# A minibinder for enterobactin synthase component D

The target was enterobactin synthase component D from Xanthomonas.

Target sequence: MQIATGNAREPIWPKTAVGSISHTHRLAMSAVAPADRWRGIGIDLEHLADPDAQAALRARVVNASELALLQTLHDAGDATLDALLTLVFSAKESLFKASFAVVGRYFDFSAEQVTGVNVAAGCLQLRLCESLCPSLPADHLCPVGFGWVDPQTVVTYRVW

Starting binder: MSEELVARLVPSRRFDDETGEYRTRRLAIYQDEDGNLILRFEPPDPDPDEVVPLPAETPEERAEELAELTYEYLEEELEEYRRRKEEQ

This is the structural model for those sequences.
């Protein structure tokens, strides 16, 4: 199973561009970047989860070490735990989408470890737990940016 | 501080029933001198003629409409980038 929804339909991008599309029930968004500078772009839109969806995210998307990190950020007042869990899920989706054309295979949430979130700067750090391809080796650090489209909707983005 | 455009993000135009507001402003990703990626809303003042086509009924139809619009913006940005390189 792909980390991304796998159900979003992508247009055929021109050779000069890399692109990504994401949507919720309420909003769709597309992103493009020049292919002569960037290998890929991934974006992901997420509406903040209700409590039941939060439990599923906790169970499927993060390990105990990651959850401890998010709890620390929550306790410090940086963001709600719901927002942090949604953010990590979305960031892992964006990394998958940005890298898929080069990697060429599915990899699970466990292939990626969140190691930091700077809420004020809108940046999240992922570390690869395995080699995905020669240009994405184990322990490679993959920053993912984010921003709030509205108080309930986040967009994450990875360009590499 | 110098920033370079990396990507444009074009959201569908949609009335948000919960807030009573349209969420239609475009966004862009810039890269600063230190390599940090920054997301910004654009433009500061909406132009009435900068309307993303009305959202289609399904998410897939909306994504296709947005891709066409984003593609046009990318072509314009690539042309400007090439022009600047040639002048240097």
């Amino acid at each position: 199973m792909q980390i991304a929804t796998g159900n979003a339909r992508e247009p055929i991008w021109p050779k000069t561009a890399v692109g990504s599309i994401s949507h919720t029930h309420r909003l769709a968004m597309s992103a493009v970047a020049p292919a002569d500078r960037w290998r890929g772009i991934g974006i992901d839109l997420e509406h903040l989860a209700d409590p039941d969806a939060q439990a599923a995210l906790r169970a499927r998307v993060v390990n105990a070490s990651e959850l401890a990190l998010l709890q620390t950020l929550h306790d410090a007042g940086d963001a709600t735990l719901d927002a942090l869990l949604t953010l990590v899920f979305s960031a892992k989706e964006s990394l998958f989408k940005a890298s898929f054309a080069v990697v060429g295979r599915y990899f699970d949430f466990s292939a990626e470890q969140v190691t930091g979130v700077n809420v004020a700067a809108g940046c999240l750090q992922l570390r690869l737990c395995e080699s995905l391809c020669p240009s994405l080796p184990a322990d490679h650090l993959c920053p993912v940016g984010f921003g709030w489209v509205d108080p309930q909707t986040v967009v994450t983005y990875r360009v590499w | 501080m110098s920033e370079e455009l990396v990507a444009r993000l074009v959201p569908s135009r949609r009335f948000d029933d919960e807030t009573g507001e349209y969420r239609t402003r475009r966004l862009a990703i810039y890269q600063d001198e230190d390599g940090n990626l920054i997301l910004r809303f654009e433009p500061p003042d909406p132009d009435p003629d900068e309307v993303v086509p009305l959202p289609a009924e399904t998410p897939e139809e909306r994504a296709e409409e947005l891709a066409e619009l984003t593609y046009e913006y990318l072509e314009e940005e690539l042309e400007e980038y090439r022009r600047r390189k040639e002048e240097q």

All structures and binding outcomes described here were computed, not measured.

## The helix and the first strand

The first candidate combined E68Q and L74V in the binder's helix. E68 had no stable target contact, while L74 lay against target A17 and V32. The predicted effect on binding was favorable, and this became the working design. Q68 still had no partner, but V74 now met target A28 and M29, binder L66 reached target A33 and P34, and binder F41 met target V149. The helix appeared to have reseated, though neither replacement could be credited alone.

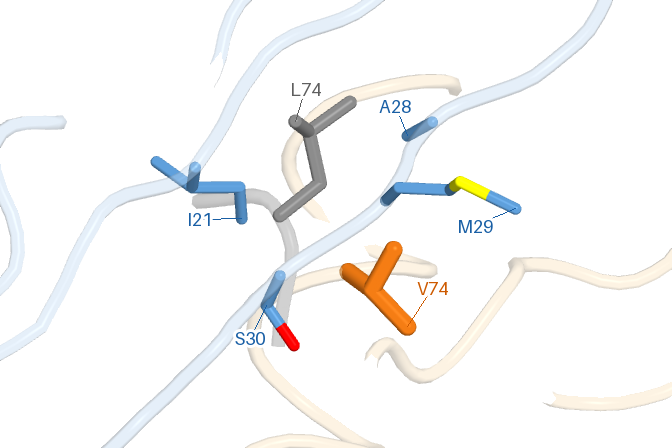
L74V near target I21, A28, M29 and S30, with the old binder laid onto the new pose, the old side chain gray, the new one orange and target residues blue. The close-ups each come from a single predicted structure, whose polar contacts are dashed; the description keeps to bonds found in a majority of the models.

The next candidate paired S12V in the first strand with L78E in the helix. S12 had rested on target A28 and hydrogen-bonded to its backbone, and L78 had touched target R26 and L27. Under these replacements the modelled interface became far weaker, and both were dropped. No reliable pose emerged. Losing the serine hydroxyl or putting a charge in place of leucine could each have contributed.

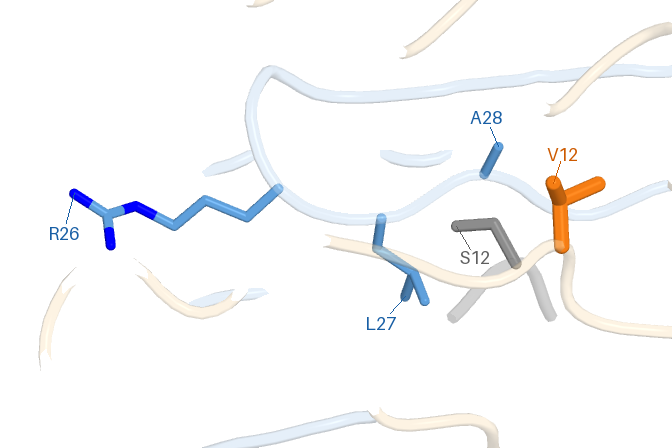
S12V beside target R26, L27 and A28.

R8A and L78V came together. R8 had only grazed target S30, A31 and V32, while L78 sat on target R26 and L27. Against the working design, the pair was predicted to make a much poorer binder and was set aside. In a shifted pose, binder A8 formed a backbone hydrogen bond with target V32, but V78 merely brushed target T16 and V32. Binder L9 and L37 also left target V155 and Y157, so lost packing may have outweighed the new bond.

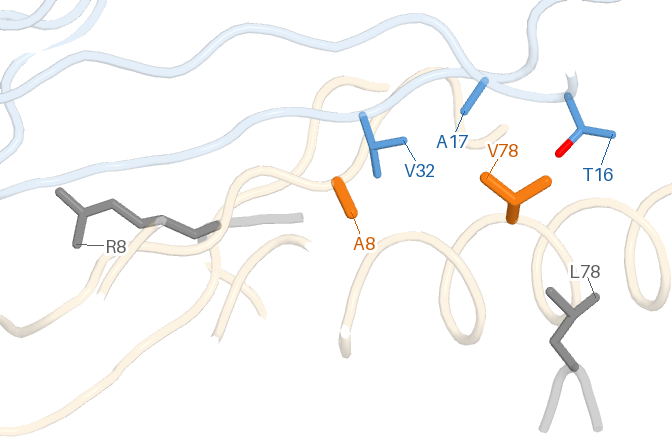
L78V and R8A with target T16, A17 and V32, the old binder laid onto the new pose.

V10T changed a first-strand residue whose backbone paired with target S30. In this binder it reduced predicted binding, so valine stayed. T10 kept the backbone bond, but the pose moved, and binder L37, F41 and R62 lost target Y157, V149 and P34, respectively. The local contacts did not explain why.

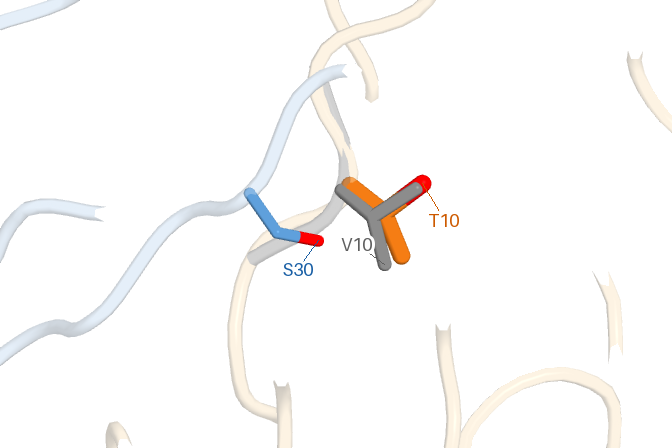
V10T beside target S30.

Another candidate carried L78A and R84N toward the helix's end, where L78 touched target R26 and L27 and R84 had no lasting contact. The computed effect was unfavorable, and neither was kept. Neither new residue engaged the target, and the pose shifted, separating binder L27 from target M29. All three candidates that removed L78 had fared worse, suggesting that leucine helped hold this pose, although each included a second replacement.

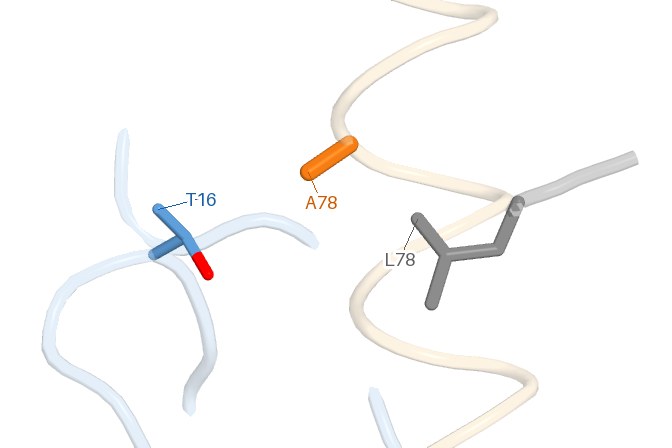
L78A with target T16, the old binder laid onto the new pose.

T70S removed a methyl group in mid-helix, where T70 hydrogen-bonded to target S30 and nestled among target W13, S30 and V32. The interface was predicted to weaken, and threonine was retained. S70 preserved the hydrogen bond but lost the packing, and the binder shifted. The site probably rewarded nonpolar contact alongside the hydroxyl.

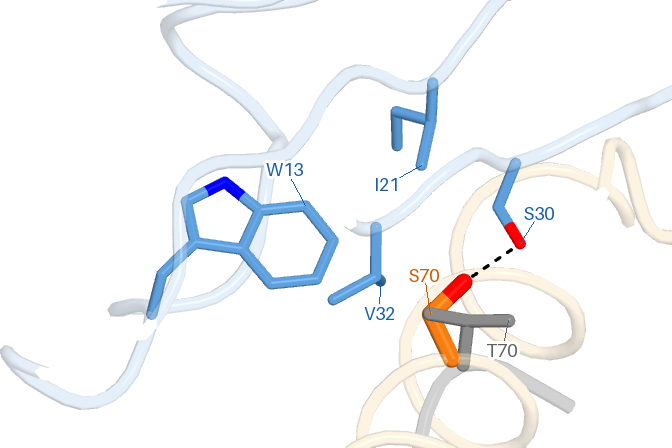
T70S among target W13, I21, S30 and V32.

S12A was tested alone, at the serine that touched target A28 and bonded to its backbone. It was predicted to leave a far poorer binder than the working design and was discarded. No dependable pose was found. Since alanine adds no bulk, the missing hydroxyl was a likelier cause than crowding.

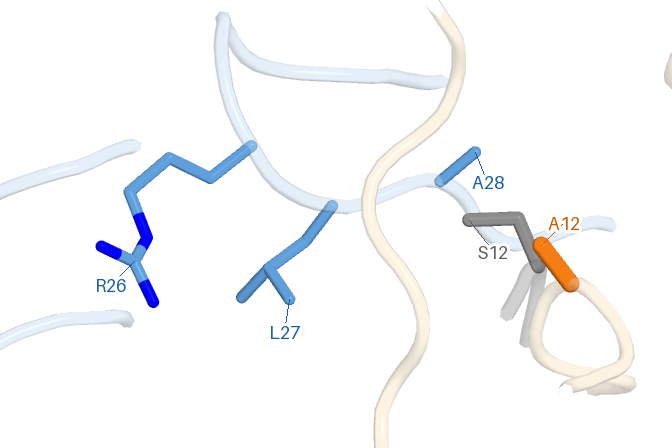
S12A beside target R26, L27 and A28.

## The sheet and neighboring helix contacts

V6A and V74K replaced a first-strand valine lying on target W38 and V159 and a helix valine lying on target A28 and M29. Together they sharply reduced predicted binding, and both valines stayed. The binder could not be placed with confidence. Alanine may have left a gap, or lysine may have brought charge onto a nonpolar patch, but the effects were not separable.

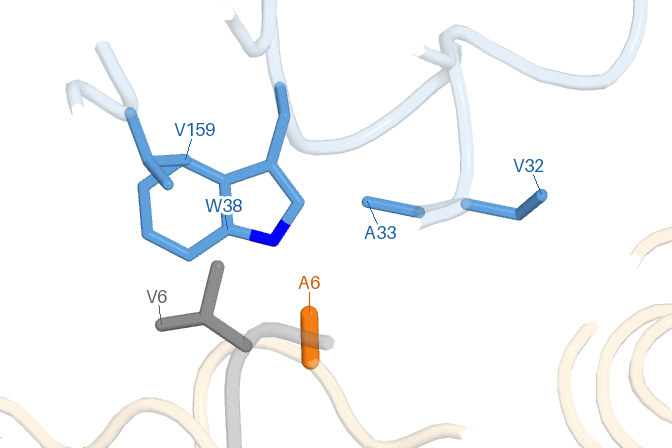
V6A near target V32, A33, W38 and V159.

P11V replaced a proline in the binder's first strand that rested on target M29. The prediction was favorable, and the replacement joined the working design. V11 kept that contact in a shifted pose. Binder R8 gained a backbone bond with target V32, and binder A7 and R13 met target A33 and L27. Proline lacks a backbone NH and fits poorly in a regular strand, so valine probably allowed longer pairing. Binder S12 gave up its packing and side-chain bond to target A28, so those contacts were apparently dispensable in this pose.

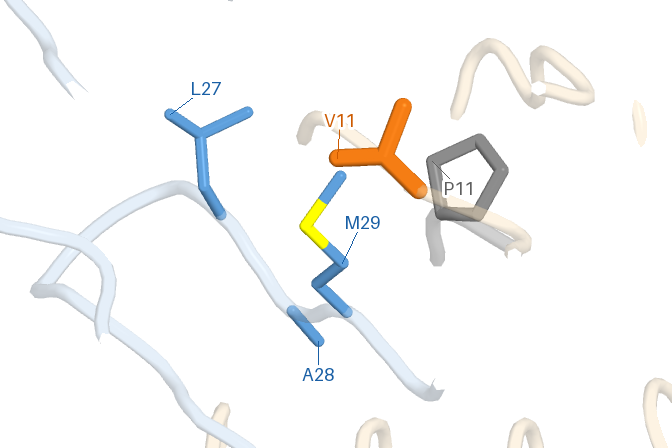
P11V beside target L27, A28 and M29.

L27R altered the binder's second strand, where leucine leaned on target M29. Under this replacement the computed interface became much weaker, and leucine stayed. The arginine found no stable contact. Its charge probably suited the nonpolar surroundings of the methionine poorly, or disturbed the binder's own packing.

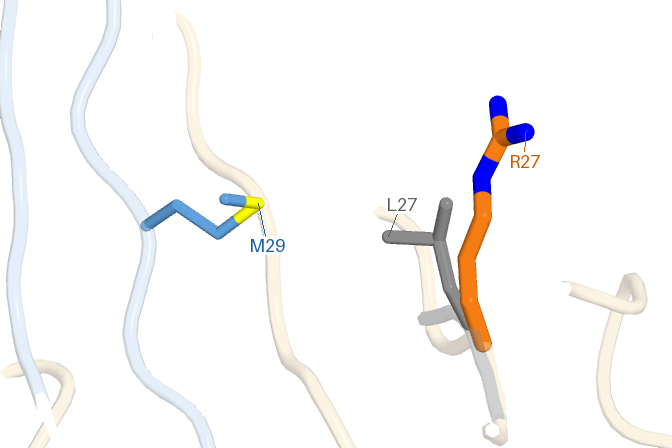
Binder replacement L27R beside target M29.

A7D changed the first-strand alanine that touched target A33. Compared with the working design, it gave a far poorer predicted binder and was rejected. No trustworthy pose remained to inspect. Aspartate is larger, costly to bury and a poor strand former, any of which might have mattered.

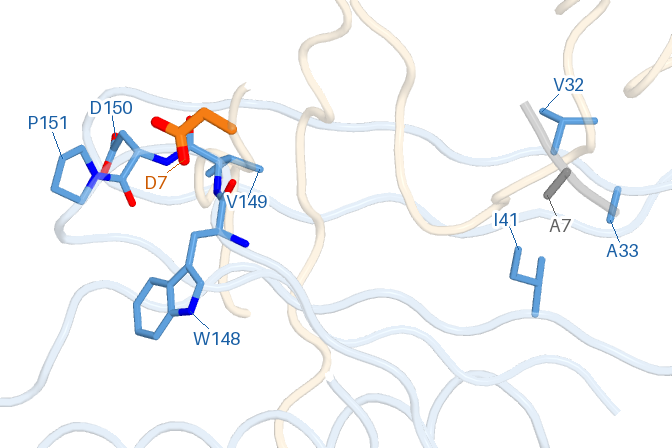
A7D laid onto the earlier design's pose, with target V32, A33, I41, W148, V149, D150 and P151.

V10H returned to the position whose backbone paired with target S30. It boosted predicted binding and was carried into the working design. H10 made the same backbone bond, while binder L27 lost target M29 and binder Y71 lost a hydrogen bond to target T16. These contacts did not account for the gain. Nor did polarity alone, since threonine had gone the other way in an earlier background.

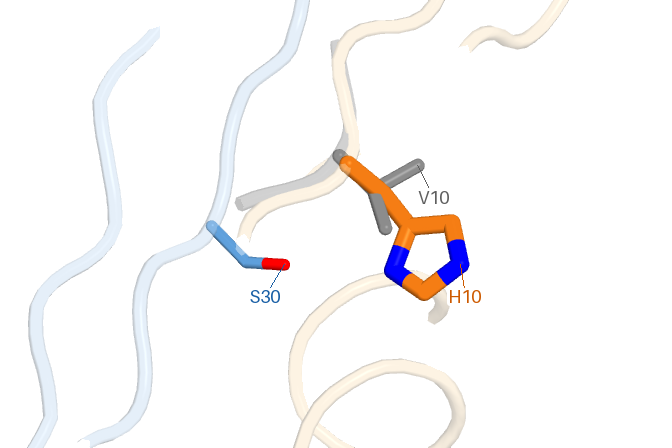
V10H beside target S30.

## The helix face and the strand ends

V74L restored the starting leucine at a helix position where valine by now touched target V32. It had essentially no predicted effect, so the working design kept valine. L74 reached target V32, A33 and P34, but binder P59 left target T24 and binder E60 lost its salt bridge to target R9. Gains along one part of the helix may have offset losses at its start.

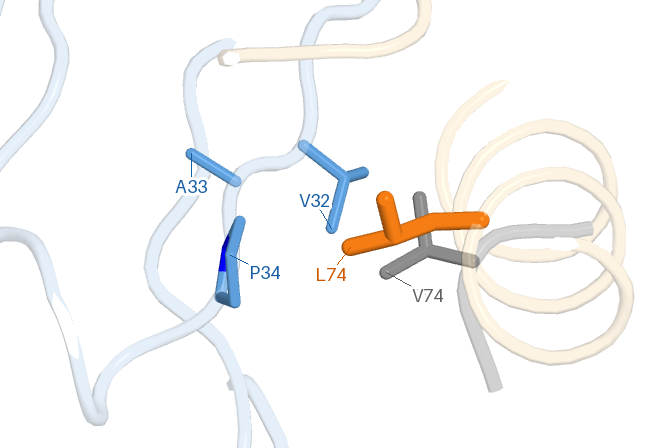
V74L against target V32, A33 and P34.

Q31E added a charge in the second strand, where glutamine only skimmed target W38. The modelled interface became neither clearly stronger nor weaker, and glutamine stayed. E31 touched the tryptophan just as lightly, suggesting a position too peripheral for this charge to matter.

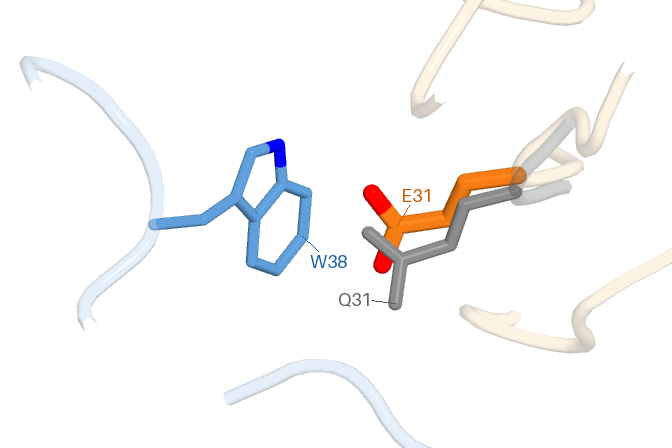
Q31E near target W38.

I38M in the third strand was combined with T70N. I38 had grazed target Y157, while T70 bonded to target S30 and lay against target A31 and V32. The pair was predicted to bind more poorly than the working design and was not adopted. M38 remained marginal. N70 bonded to both the side chain and backbone of target S30 but no longer touched target A31, and binder L66 and A67 lost target M29 and P11. The extra hydrogen bonding may not have repaid the looser helix packing, though asparagine was not tested alone.

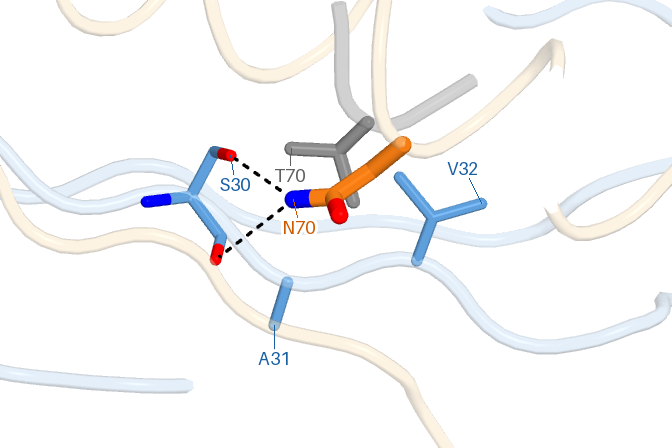
T70N with target S30, A31 and V32.

S12K replaced the serine whose remaining contact was a backbone bond to target A28. In this binder it greatly reduced predicted binding, and serine stayed. K12 kept that bond, but binder R14 lost a hydrogen bond to target R26, and binder E60 lost its salt bridge to target R9. Together with the alanine and valine candidates, this suggested a preference for a side chain both small and polar.

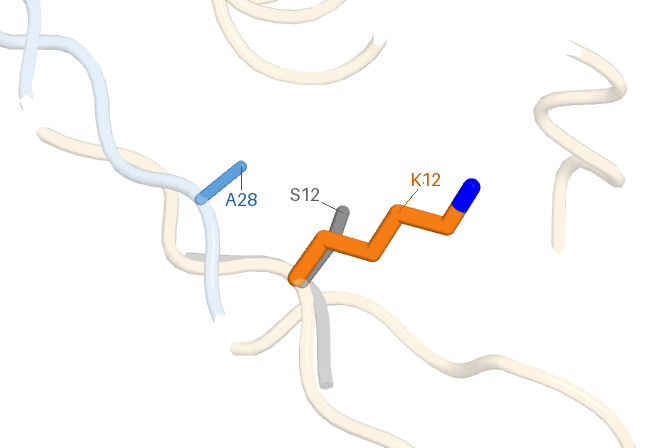
S12K beside target A28.

E4K was paired with T70S. E4, in the first strand, had formed a salt bridge with target R37, and T70 had contacted target S30, A31 and V32. The predicted effect was unfavorable, leaving the working design unchanged. K4 had no lasting partner, and S70 scarcely reached target S30. Placing a positive charge near arginine plausibly hurt, but T70S had been unfavorable alone, so the lysine's share was uncertain.

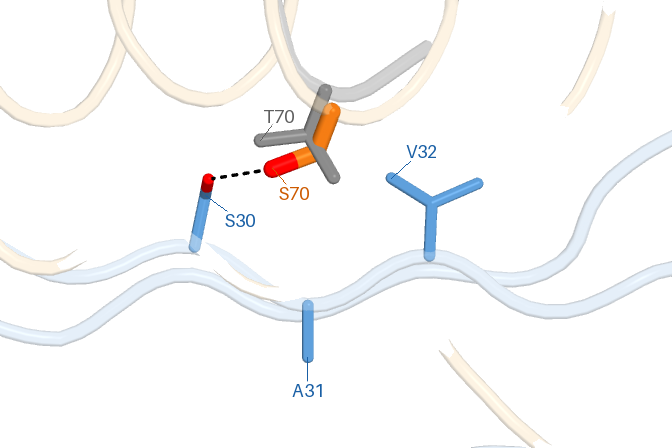
T70S with target S30, A31 and V32.

## The whole interface

The best design was the V10H candidate, which also carried P11V, E68Q and L74V. It was predicted to bind far better than the starting binder, with a confidently modelled interface.

Final binder: MSEELVARLHVSRRFDDETGEYRTRRLAIYQDEDGNLILRFEPPDPDPDEVVPLPAETPEERAEELAQLTYEYVEEELEEYRRRKEEQ

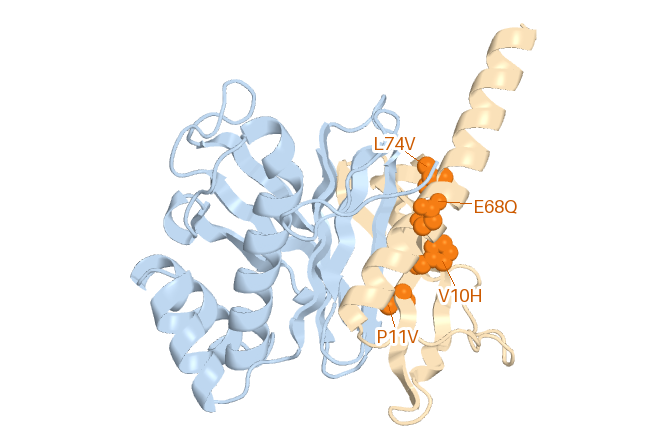
The final complex, with the target pale blue, the binder pale orange and side chains that differ from the start as orange spheres.

The predictions favored a regular first strand, with binder R8, H10, S12 and R14 pairing through their backbones with target V32, S30, A28 and R26. Along it they preferred valine to proline at 11, small polar serine at 12, alanine to aspartate at 7 and, for unclear reasons, histidine at 10.

Nonpolar side chains carried the sheet's face. Binder L9 and V11 covered target M29, while binder V6, I29, L37 and L39 covered the patch formed by target W38, Y157 and V159. On the helix, the predictions favored threonine at 70, which both bonded to target S30 and packed beside it, and accepted valine or leucine at 74. Binder A63, L66, A67 and Y71 added packing, and Q68 ended up bonded to the backbone of target M1 and I3. Acidic residues met the target's arginines, with binder E4 at target R37 and binder E60 and E64 at target R9, though these were never tested singly.

The predictions argued against the charged replacements tried at binder positions 7, 12 and 27, against removing the hydroxyl at 12, and against giving up snug nonpolar packing at 70, even when a hydrogen bond survived.